A single cysteine stands out among the valines, isoleucines and charged side chains of one patch on the antibiotic biosynthesis monooxygenase from Corynebacterium. That protein is the target here, and the binder is a helical miniprotein of 90 residues.

The target sequence: MIFINVKFHVKPEYADTFLDEINWYTEACNAEPGCLEFKWYRDPEDSQRFLLVEAYKDGEDVTHVQSDHFKRSCEEFPQYLVETPDIINFKIDGKTEWDKMAEFKVD

The starting binder: SEEEKQIAEVEKLVEEVDKEAKENEGKMTEETKLKLAKKMLKANQLIVKSPVADVFKTDEKGIKVYERFKEVGSNNFHLLLLAIPLELEQ

This is the structural model for those sequences.
Amino acid sequence: MIFINVKFHVKPEYADTFLDEINWYTEACNAEPGCLEFKWYRDPEDSQRFLLVEAYKDGEDVTHVQSDHFKRSCEEFPQYLVETPDIINFKIDGKTEWDKMAEFKVD
Amino acid sequence: SEEEKQIAEVEKLVEEVDKEAKENEGKMTEETKLKLAKKMLKANQLIVKSPVADVFKTDEKGIKVYERFKEVGSNNFHLLLLAIPLELEQ
């Protein structure tokens, strides 16, 4: 799978409404047949900072950025942002799921 | 044939990006990033929009070249991210 993390720094006036305002994008991404994960997390120590965790089947990250909803996001997202997001991606061969952390087994 | 020429052009663009990205590992200038992003944009346009674009879904060699495009794109994802905004400006 292709695993992607993106660090977003949202303007203070949008911090509490950002996820609702861009829900059209979140829904469209999760609807992609090649999307394994697309989930937002908010920094508990900074309400303006969000982590996006994405995962795609091999080659479907390319399909994702070809999508109409991705092109729309390129036009609409910068208005919410203080700065260009940081992004990191890597390929994990032969893996499509998260492992369970057996050290923290919950019954 | 026109199909064979388009497949060869996409393969050429993709392999040029792969080679130059590897040669500039860790130290790619903004000028080089833009050059390589434009090559990826051209390859994408041929794959999606050319009159013979179906060859990348139906022809054995075309399919392999498209898989190669996706591989190089995933390995250089930042170049794909630059290429999409360039297309929107057209």

Each trial makes one or more replacements in the parent sequence, meaning the best binder so far. All structures and binding effects are computed, and it would take experiments to confirm them.

## Trial 1: Helices 4 and 5

With Phe69→Tyr/Lys70→Arg/Glu87→Phe/Leu88→Lys, the predicted affinity of the binder for the target falls. The helix 4 replacements are conservative, while those in helix 5 trade an acid for an aromatic ring and a hydrophobic side chain for a base. Neither binder can be placed reliably on the target, so contacts cannot explain the drop.

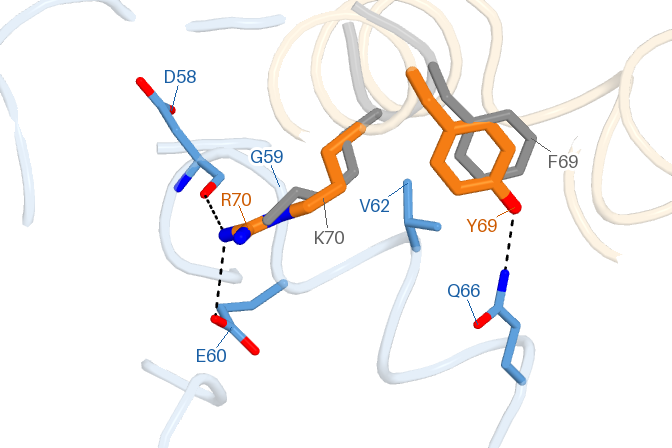
Binder Lys70→Arg and Phe69→Tyr beside target Glu60, Val62 and Gln66, with old side chains in gray, new ones in orange and target residues in blue. Only one of the repeated predictions is pictured each time, with dashes for its possible hydrogen bonds; only those that persist from model to model count as bonds in the text.

## Trial 2: A methyl group at 73

What happens to modelled binding with Gly73→Ala is that it stays about the same. Alanine generally suits a helix better than glycine, but the binder's position remains uncertain with either in helix 4. The parent sequence keeps its glycine.

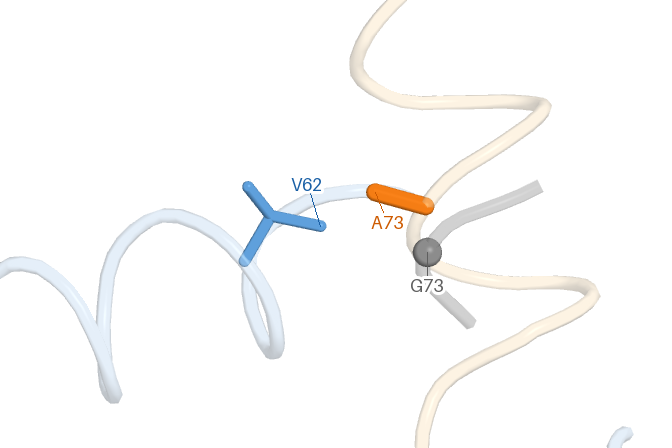
Binder Gly73→Ala with target Val62.

## Trial 3: Threonine at 80

For the binder carrying Leu80→Thr, the computed association with the target is disfavored relative to the parent sequence. Threonine is smaller, more polar and less comfortable in a helix than leucine. Any of these could matter in helix 5, though there is no dependable interface to inspect.

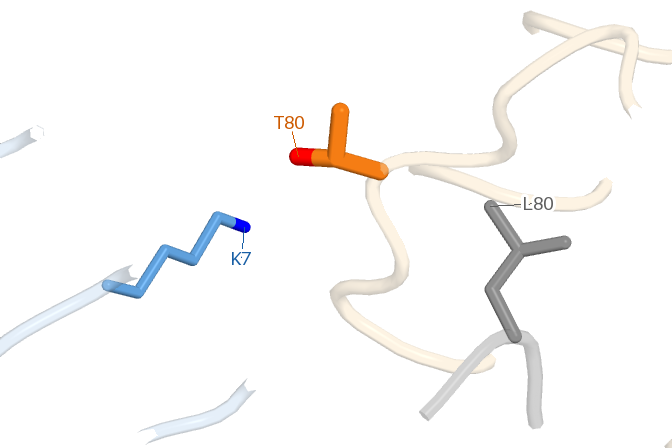
Binder Leu80→Thr with target Lys7, the old binder laid onto the new pose.

## Trial 4: Across four helices

With Asn44→Asp/Val55→Ile/Gly73→Ala/Phe77→Pro, the expected affinity falls. The binder still has no settled place on the target. Proline may disrupt helix 5, since it cannot donate a backbone hydrogen bond, but this trial cannot separate the four effects. The starting binder remains the parent sequence.

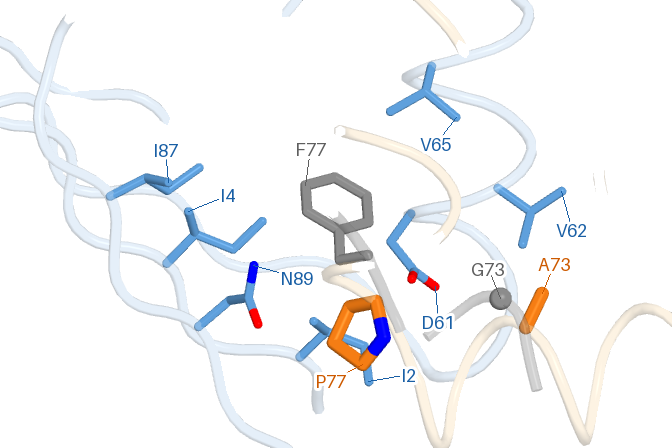
Binder Phe77→Pro and Gly73→Ala with target residues including Ile4, Asp61, Val62 and Val65.

## Trial 5: Aspartate at 44

With Asn44→Asp alone, predicted binding goes up. The binder now takes a well-defined position, in which its Asp44, on helix 2, hydrogen-bonds to target Gln66. Aspartate has nearly the shape of asparagine, but its carboxylate is a stronger acceptor for a glutamine's amide hydrogens, which may help fix the orientation.

This variant becomes the parent sequence. The same replacement appears in trial 4, where its companions apparently mask the benefit.

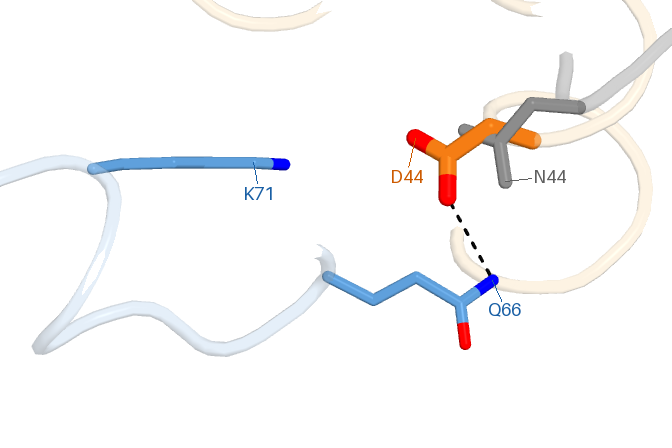
Binder Asn44→Asp with target Gln66 and Lys71.

## Trial 6: Helices 2 and 4

For the binder carrying Ile47→Thr/Phe69→Met/Lys70→Asn/Gly73→Met, association is predicted to be less favorable than for the parent sequence. In the parent, binder Phe69 rests against target Val62, while binder Lys70 lies along target Gly59 and Val62 and forms a salt bridge with Glu60. Binder Ile47 and Gly73 only graze target Gln66 and Val62, respectively.

The variant loses that clear arrangement. Asparagine lacks the reach and charge of lysine, and methionine could crowd the space beside the former glycine, but no single cause is isolated.

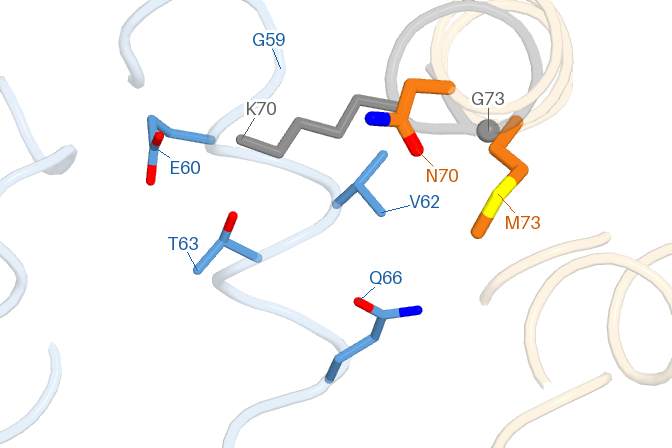
Binder Lys70→Asn and Gly73→Met with target residues including Gly59, Glu60 and Val62.

## Trial 7: Positions 69, 77, 80 and 87

With Phe69→Thr/Phe77→Met/Leu80→Thr/Glu87→Gln, the computed affinity falls sharply. Binder Phe77 normally nestles among target Ile4, Asp61, Val65 and Asn89. Binder Leu80 covers target Val62 and Val65, sharing the former with binder Phe69, and binder Glu87 forms a salt bridge with target Lys71.

The replacements remove aromatic rings, shrink the hydrophobic face and neutralize the acid. Together, those losses plausibly explain why the variant has no reliable placement.

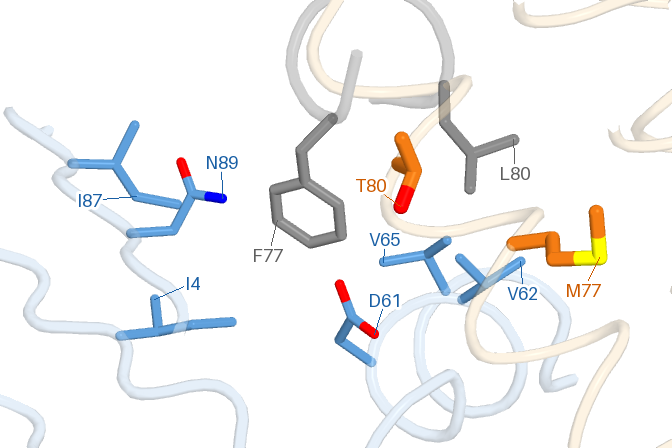
Binder Phe77→Met and Leu80→Thr, laid onto the earlier design's pose, with target residues including Ile4, Val62 and Val65.

## Trial 8: Asparagine at 88

What happens to predicted binding with Leu88→Asn is that it stays roughly put. Binder Leu88 leans on target Glu75, whereas the asparagine only brushes target Lys71, Cys74 and Glu75. Elsewhere, binder Ser74 gains a hydrogen bond to the backbone of target Gly59, and binder Lys49 no longer sits near the like charge of target Lys71. These shifts may offset the lighter packing. The parent sequence retains leucine.

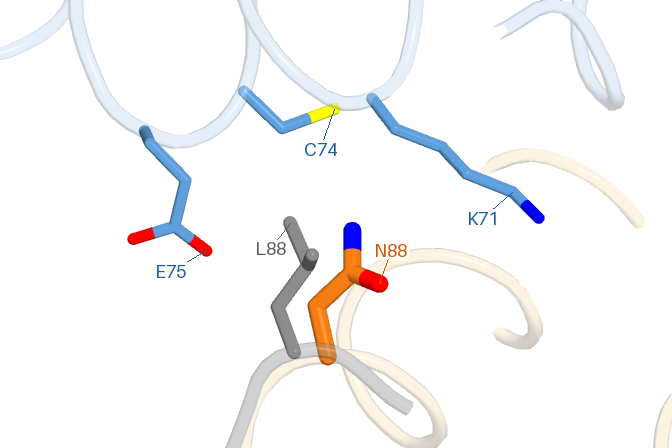
Binder Leu88→Asn with target Lys71, Cys74 and Glu75.

## Trial 9: Aspartate at 77

For the binder carrying Phe77→Asp, the modelled association is strongly disfavored relative to the parent sequence. The phenylalanine ring spans the target's strand residues Ile4 and Asn89 and its helical residues Asp61 and Val65. With aspartate, the binder's position becomes uncertain. A short acid would leave much of that space empty and bring negative charge near target Asp61, both likely penalties.

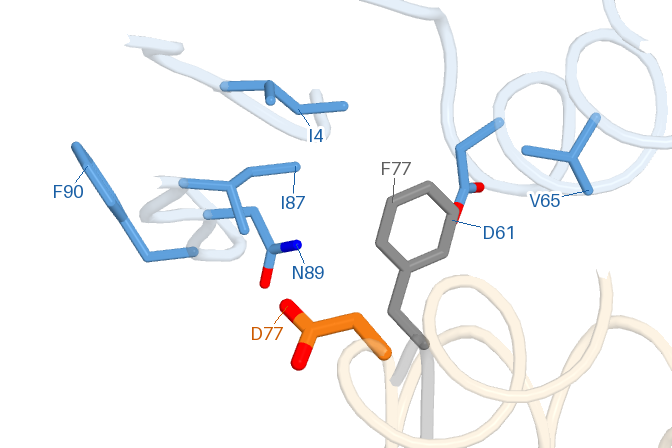
Binder Phe77→Asp with target residues including Ile4, Asp61, Val65 and Asn89.

## Trial 10: Methionine at 80

With Leu80→Met, the predicted affinity stays about where it is. Methionine covers target Val62 and Val65 just as leucine does, suggesting that the valines accept either hydrophobic shape. The parent sequence is unchanged.

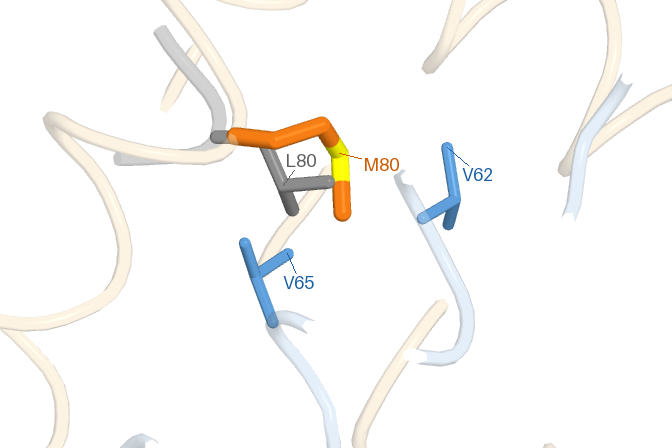
Binder Leu80→Met with target Val62 and Val65.

## Trial 11: Along the whole chain

With Ser1→Gly/Asp44→Asn/Tyr66→Asn/Pro85→Arg, computed binding goes down a long way. Binder Asp44 and Tyr66 both hydrogen-bond to target Gln66 in the parent sequence, while binder Ser1 and Pro85 make no lasting contact. The variant no longer docks in a definite way.

Reversing the gain of trial 5 probably contributes, and asparagine at 66 may be too short to stand in for tyrosine. The individual effects remain unresolved.

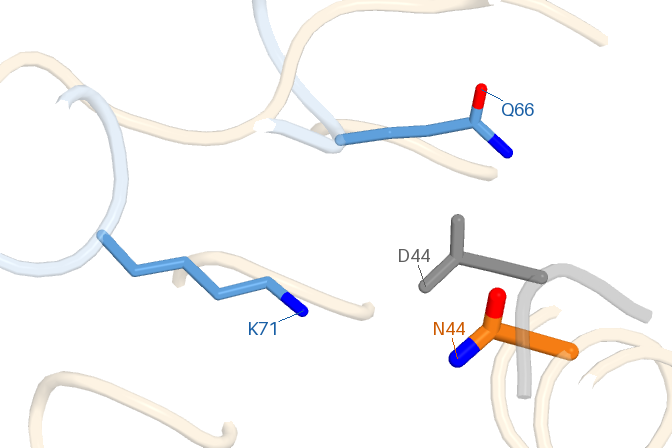
Binder Asp44→Asn, laid onto the earlier design's pose, with target Gln66 and Lys71.

## Trial 12: Tyrosine at 70

For the binder carrying Lys70→Tyr, the expected association is far less favorable than for the parent sequence. Lysine does two jobs here: its hydrocarbon stem lies against target Gly59 and Val62, and its charged tip pairs with target Glu60. Tyrosine offers a rigid ring and no positive charge, which may be why the variant finds no clear position.

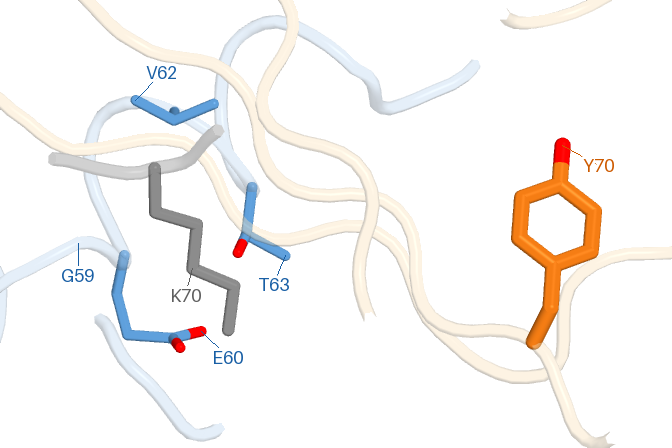
Binder Lys70→Tyr, laid onto the earlier design's pose, with target Gly59, Glu60, Val62 and Thr63.

## Trial 13: Tryptophan at 74

With Ser74→Trp, the modelled affinity falls steeply. The small hydroxyl of binder Ser74, on helix 4, hydrogen-bonds to target Asp61. With tryptophan, the complex becomes too uncertain to assign contacts. The large ring probably both forfeits that bond and keeps the helix from approaching the target.

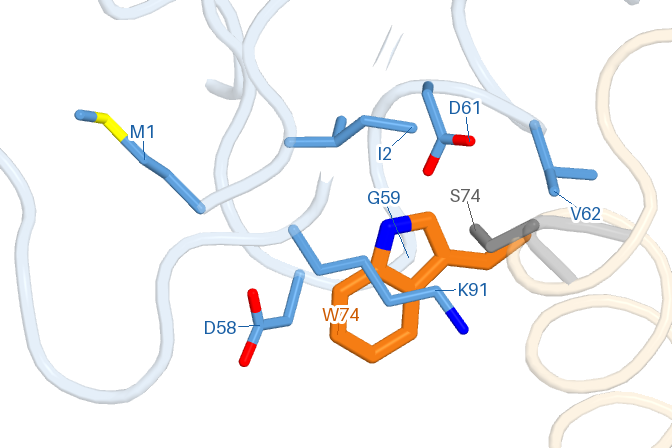
Binder Ser74→Trp with target residues including Ile2, Gly59, Asp61 and Val62.

## Trial 14: Lysine at 85

What happens to predicted binding with Pro85→Lys is that it goes up greatly. Neither residue makes a steady contact with the target, so direct interactions do not explain the gain. Position 85 lies in helix 5, however, and removing its proline may steady the helix that presents binder Phe77, Leu80 and Glu87.

Arginine also replaces this proline in trial 11, where any benefit could be overwhelmed by the changes around target Gln66. Lys85 joins Asp44 in the parent sequence.

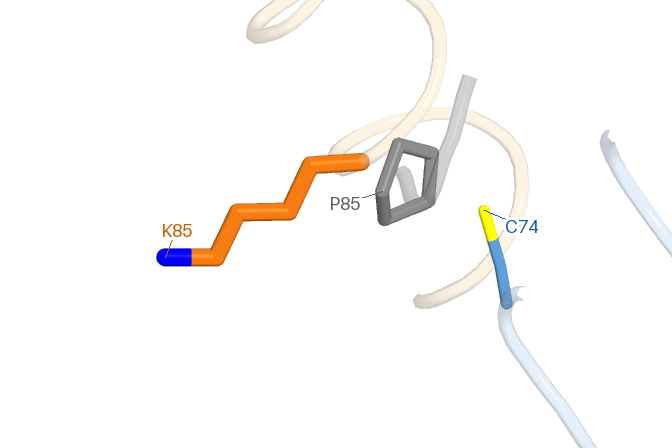
Binder Pro85→Lys with target Cys74.

## Trial 15: Positions 8, 55, 75 and 80

For the binder carrying Ala8→Glu/Val55→Ile/Asn75→Glu/Leu80→Met, the computed association is favored over the parent sequence. Binder positions 8, 55 and 75, in helices 1, 3 and 4, have no persistent target contact before or after. Binder Met80 keeps leucine's contacts with target Val62 and Val65, and binder Ile84 now also settles against target Val65.

The gain might reflect that added packing or a steadier fold. Methionine alone makes little difference on the earlier parent in trial 10, and no one replacement can take the credit here. All four are carried forward.

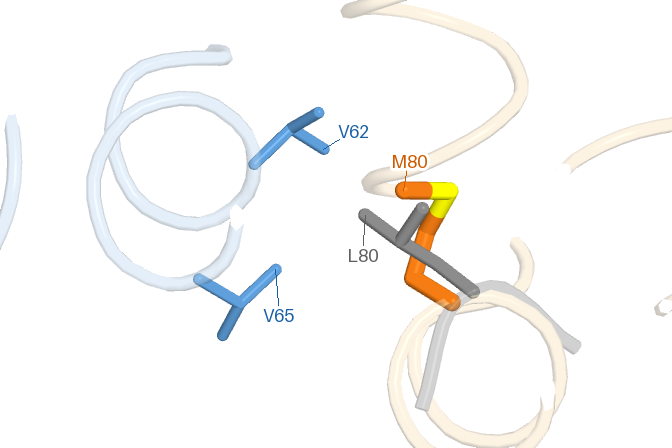
Binder Leu80→Met beside target Val62 and Val65.

## Trial 16: The N-terminus

With Ser1→Gly, the expected affinity is essentially unchanged. This loop position has no regular contact with the target in either form, which fits the result. The parent sequence keeps serine.

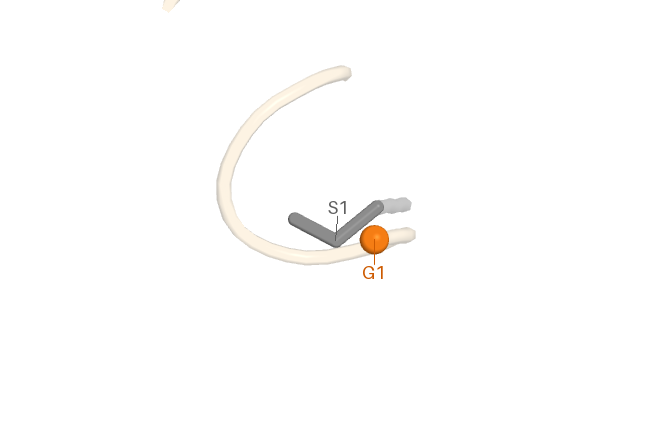
Binder Ser1→Gly, with no target residue close enough to draw.

## Trial 17: Positions 47, 69, 77 and 87

With Ile47→Tyr/Phe69→Ala/Phe77→Leu/Glu87→Ser, modelled binding goes down sharply. The binder gives up the Phe69 ring against target Val62, the Phe77 ring beside target Ile4 and Val65, and the charge that pairs with target Lys71. It also gains bulk where its Ile47 just skims target Gln66.

No trustworthy placement remains. As in trial 7, losing both rings and the acid together seems costly, although their shares cannot be separated. The parent sequence stands.

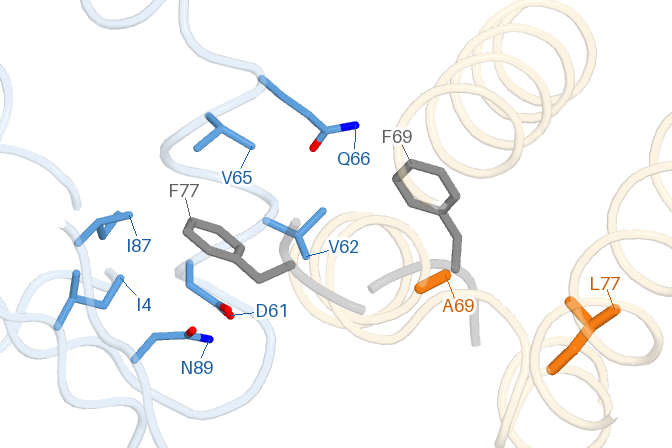
Binder Phe77→Leu and Phe69→Ala, laid onto the earlier design's pose, with target residues including Ile4, Val62, Val65 and Gln66.

## What the predictions favor

The best design is the one from trial 15, which differs from the start by Ala8→Glu/Asn44→Asp/Val55→Ile/Asn75→Glu/Leu80→Met/Pro85→Lys. It is predicted to bind far better than the starting binder, and its interface is modelled with confidence.

Its sequence: SEEEKQIEEVEKLVEEVDKEAKENEGKMTEETKLKLAKKMLKADQLIVKSPVADIFKTDEKGIKVYERFKEVGSENFHLMLLAIKLELEQ

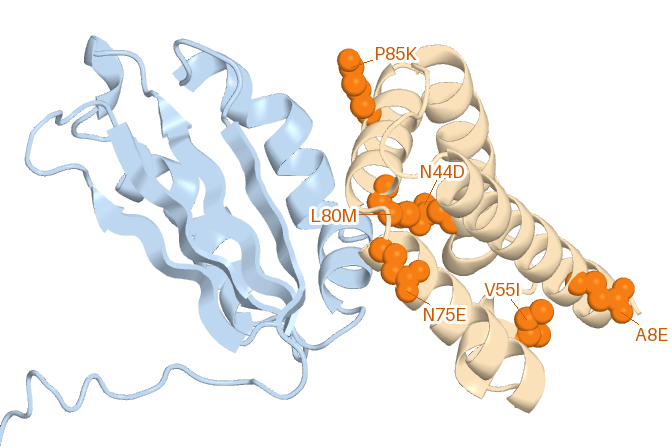
The final complex, with the target in pale blue, the binder in pale orange and side chains that differ from the start as orange spheres.

The predictions favor a hydrophobic face built from binder helices 4 and 5. Binder Phe77 supplies a large ring between the target's strands and helix, binder Phe69 covers target Val62, and either leucine or methionine serves at binder position 80. Binder Leu81 and Ile84 extend this face to target Phe70, though neither is varied. Binder Leu88, beside target Cys74 and Glu75, appears more forgiving and tolerates asparagine.

Around that face, the favored binder has matched polar side chains: Asp44 and Tyr66 for target Gln66, a long, positive Lys70 for target Glu60, a small Ser74 for target Asp61, and an acidic Glu87 for target Lys71. Single replacements support the choices at binder positions 44, 70, 74 and 77, while those at 66, 69 and 87 rest on contacts and grouped replacements.

The predictions argue against asparagine at binder position 44, tyrosine at 70, a bulky ring at 74, an acid at 77, and stripping several interface side chains at once. They also favor keeping proline out of helix 5, even at a position such as 85 that makes no steady contact with the target.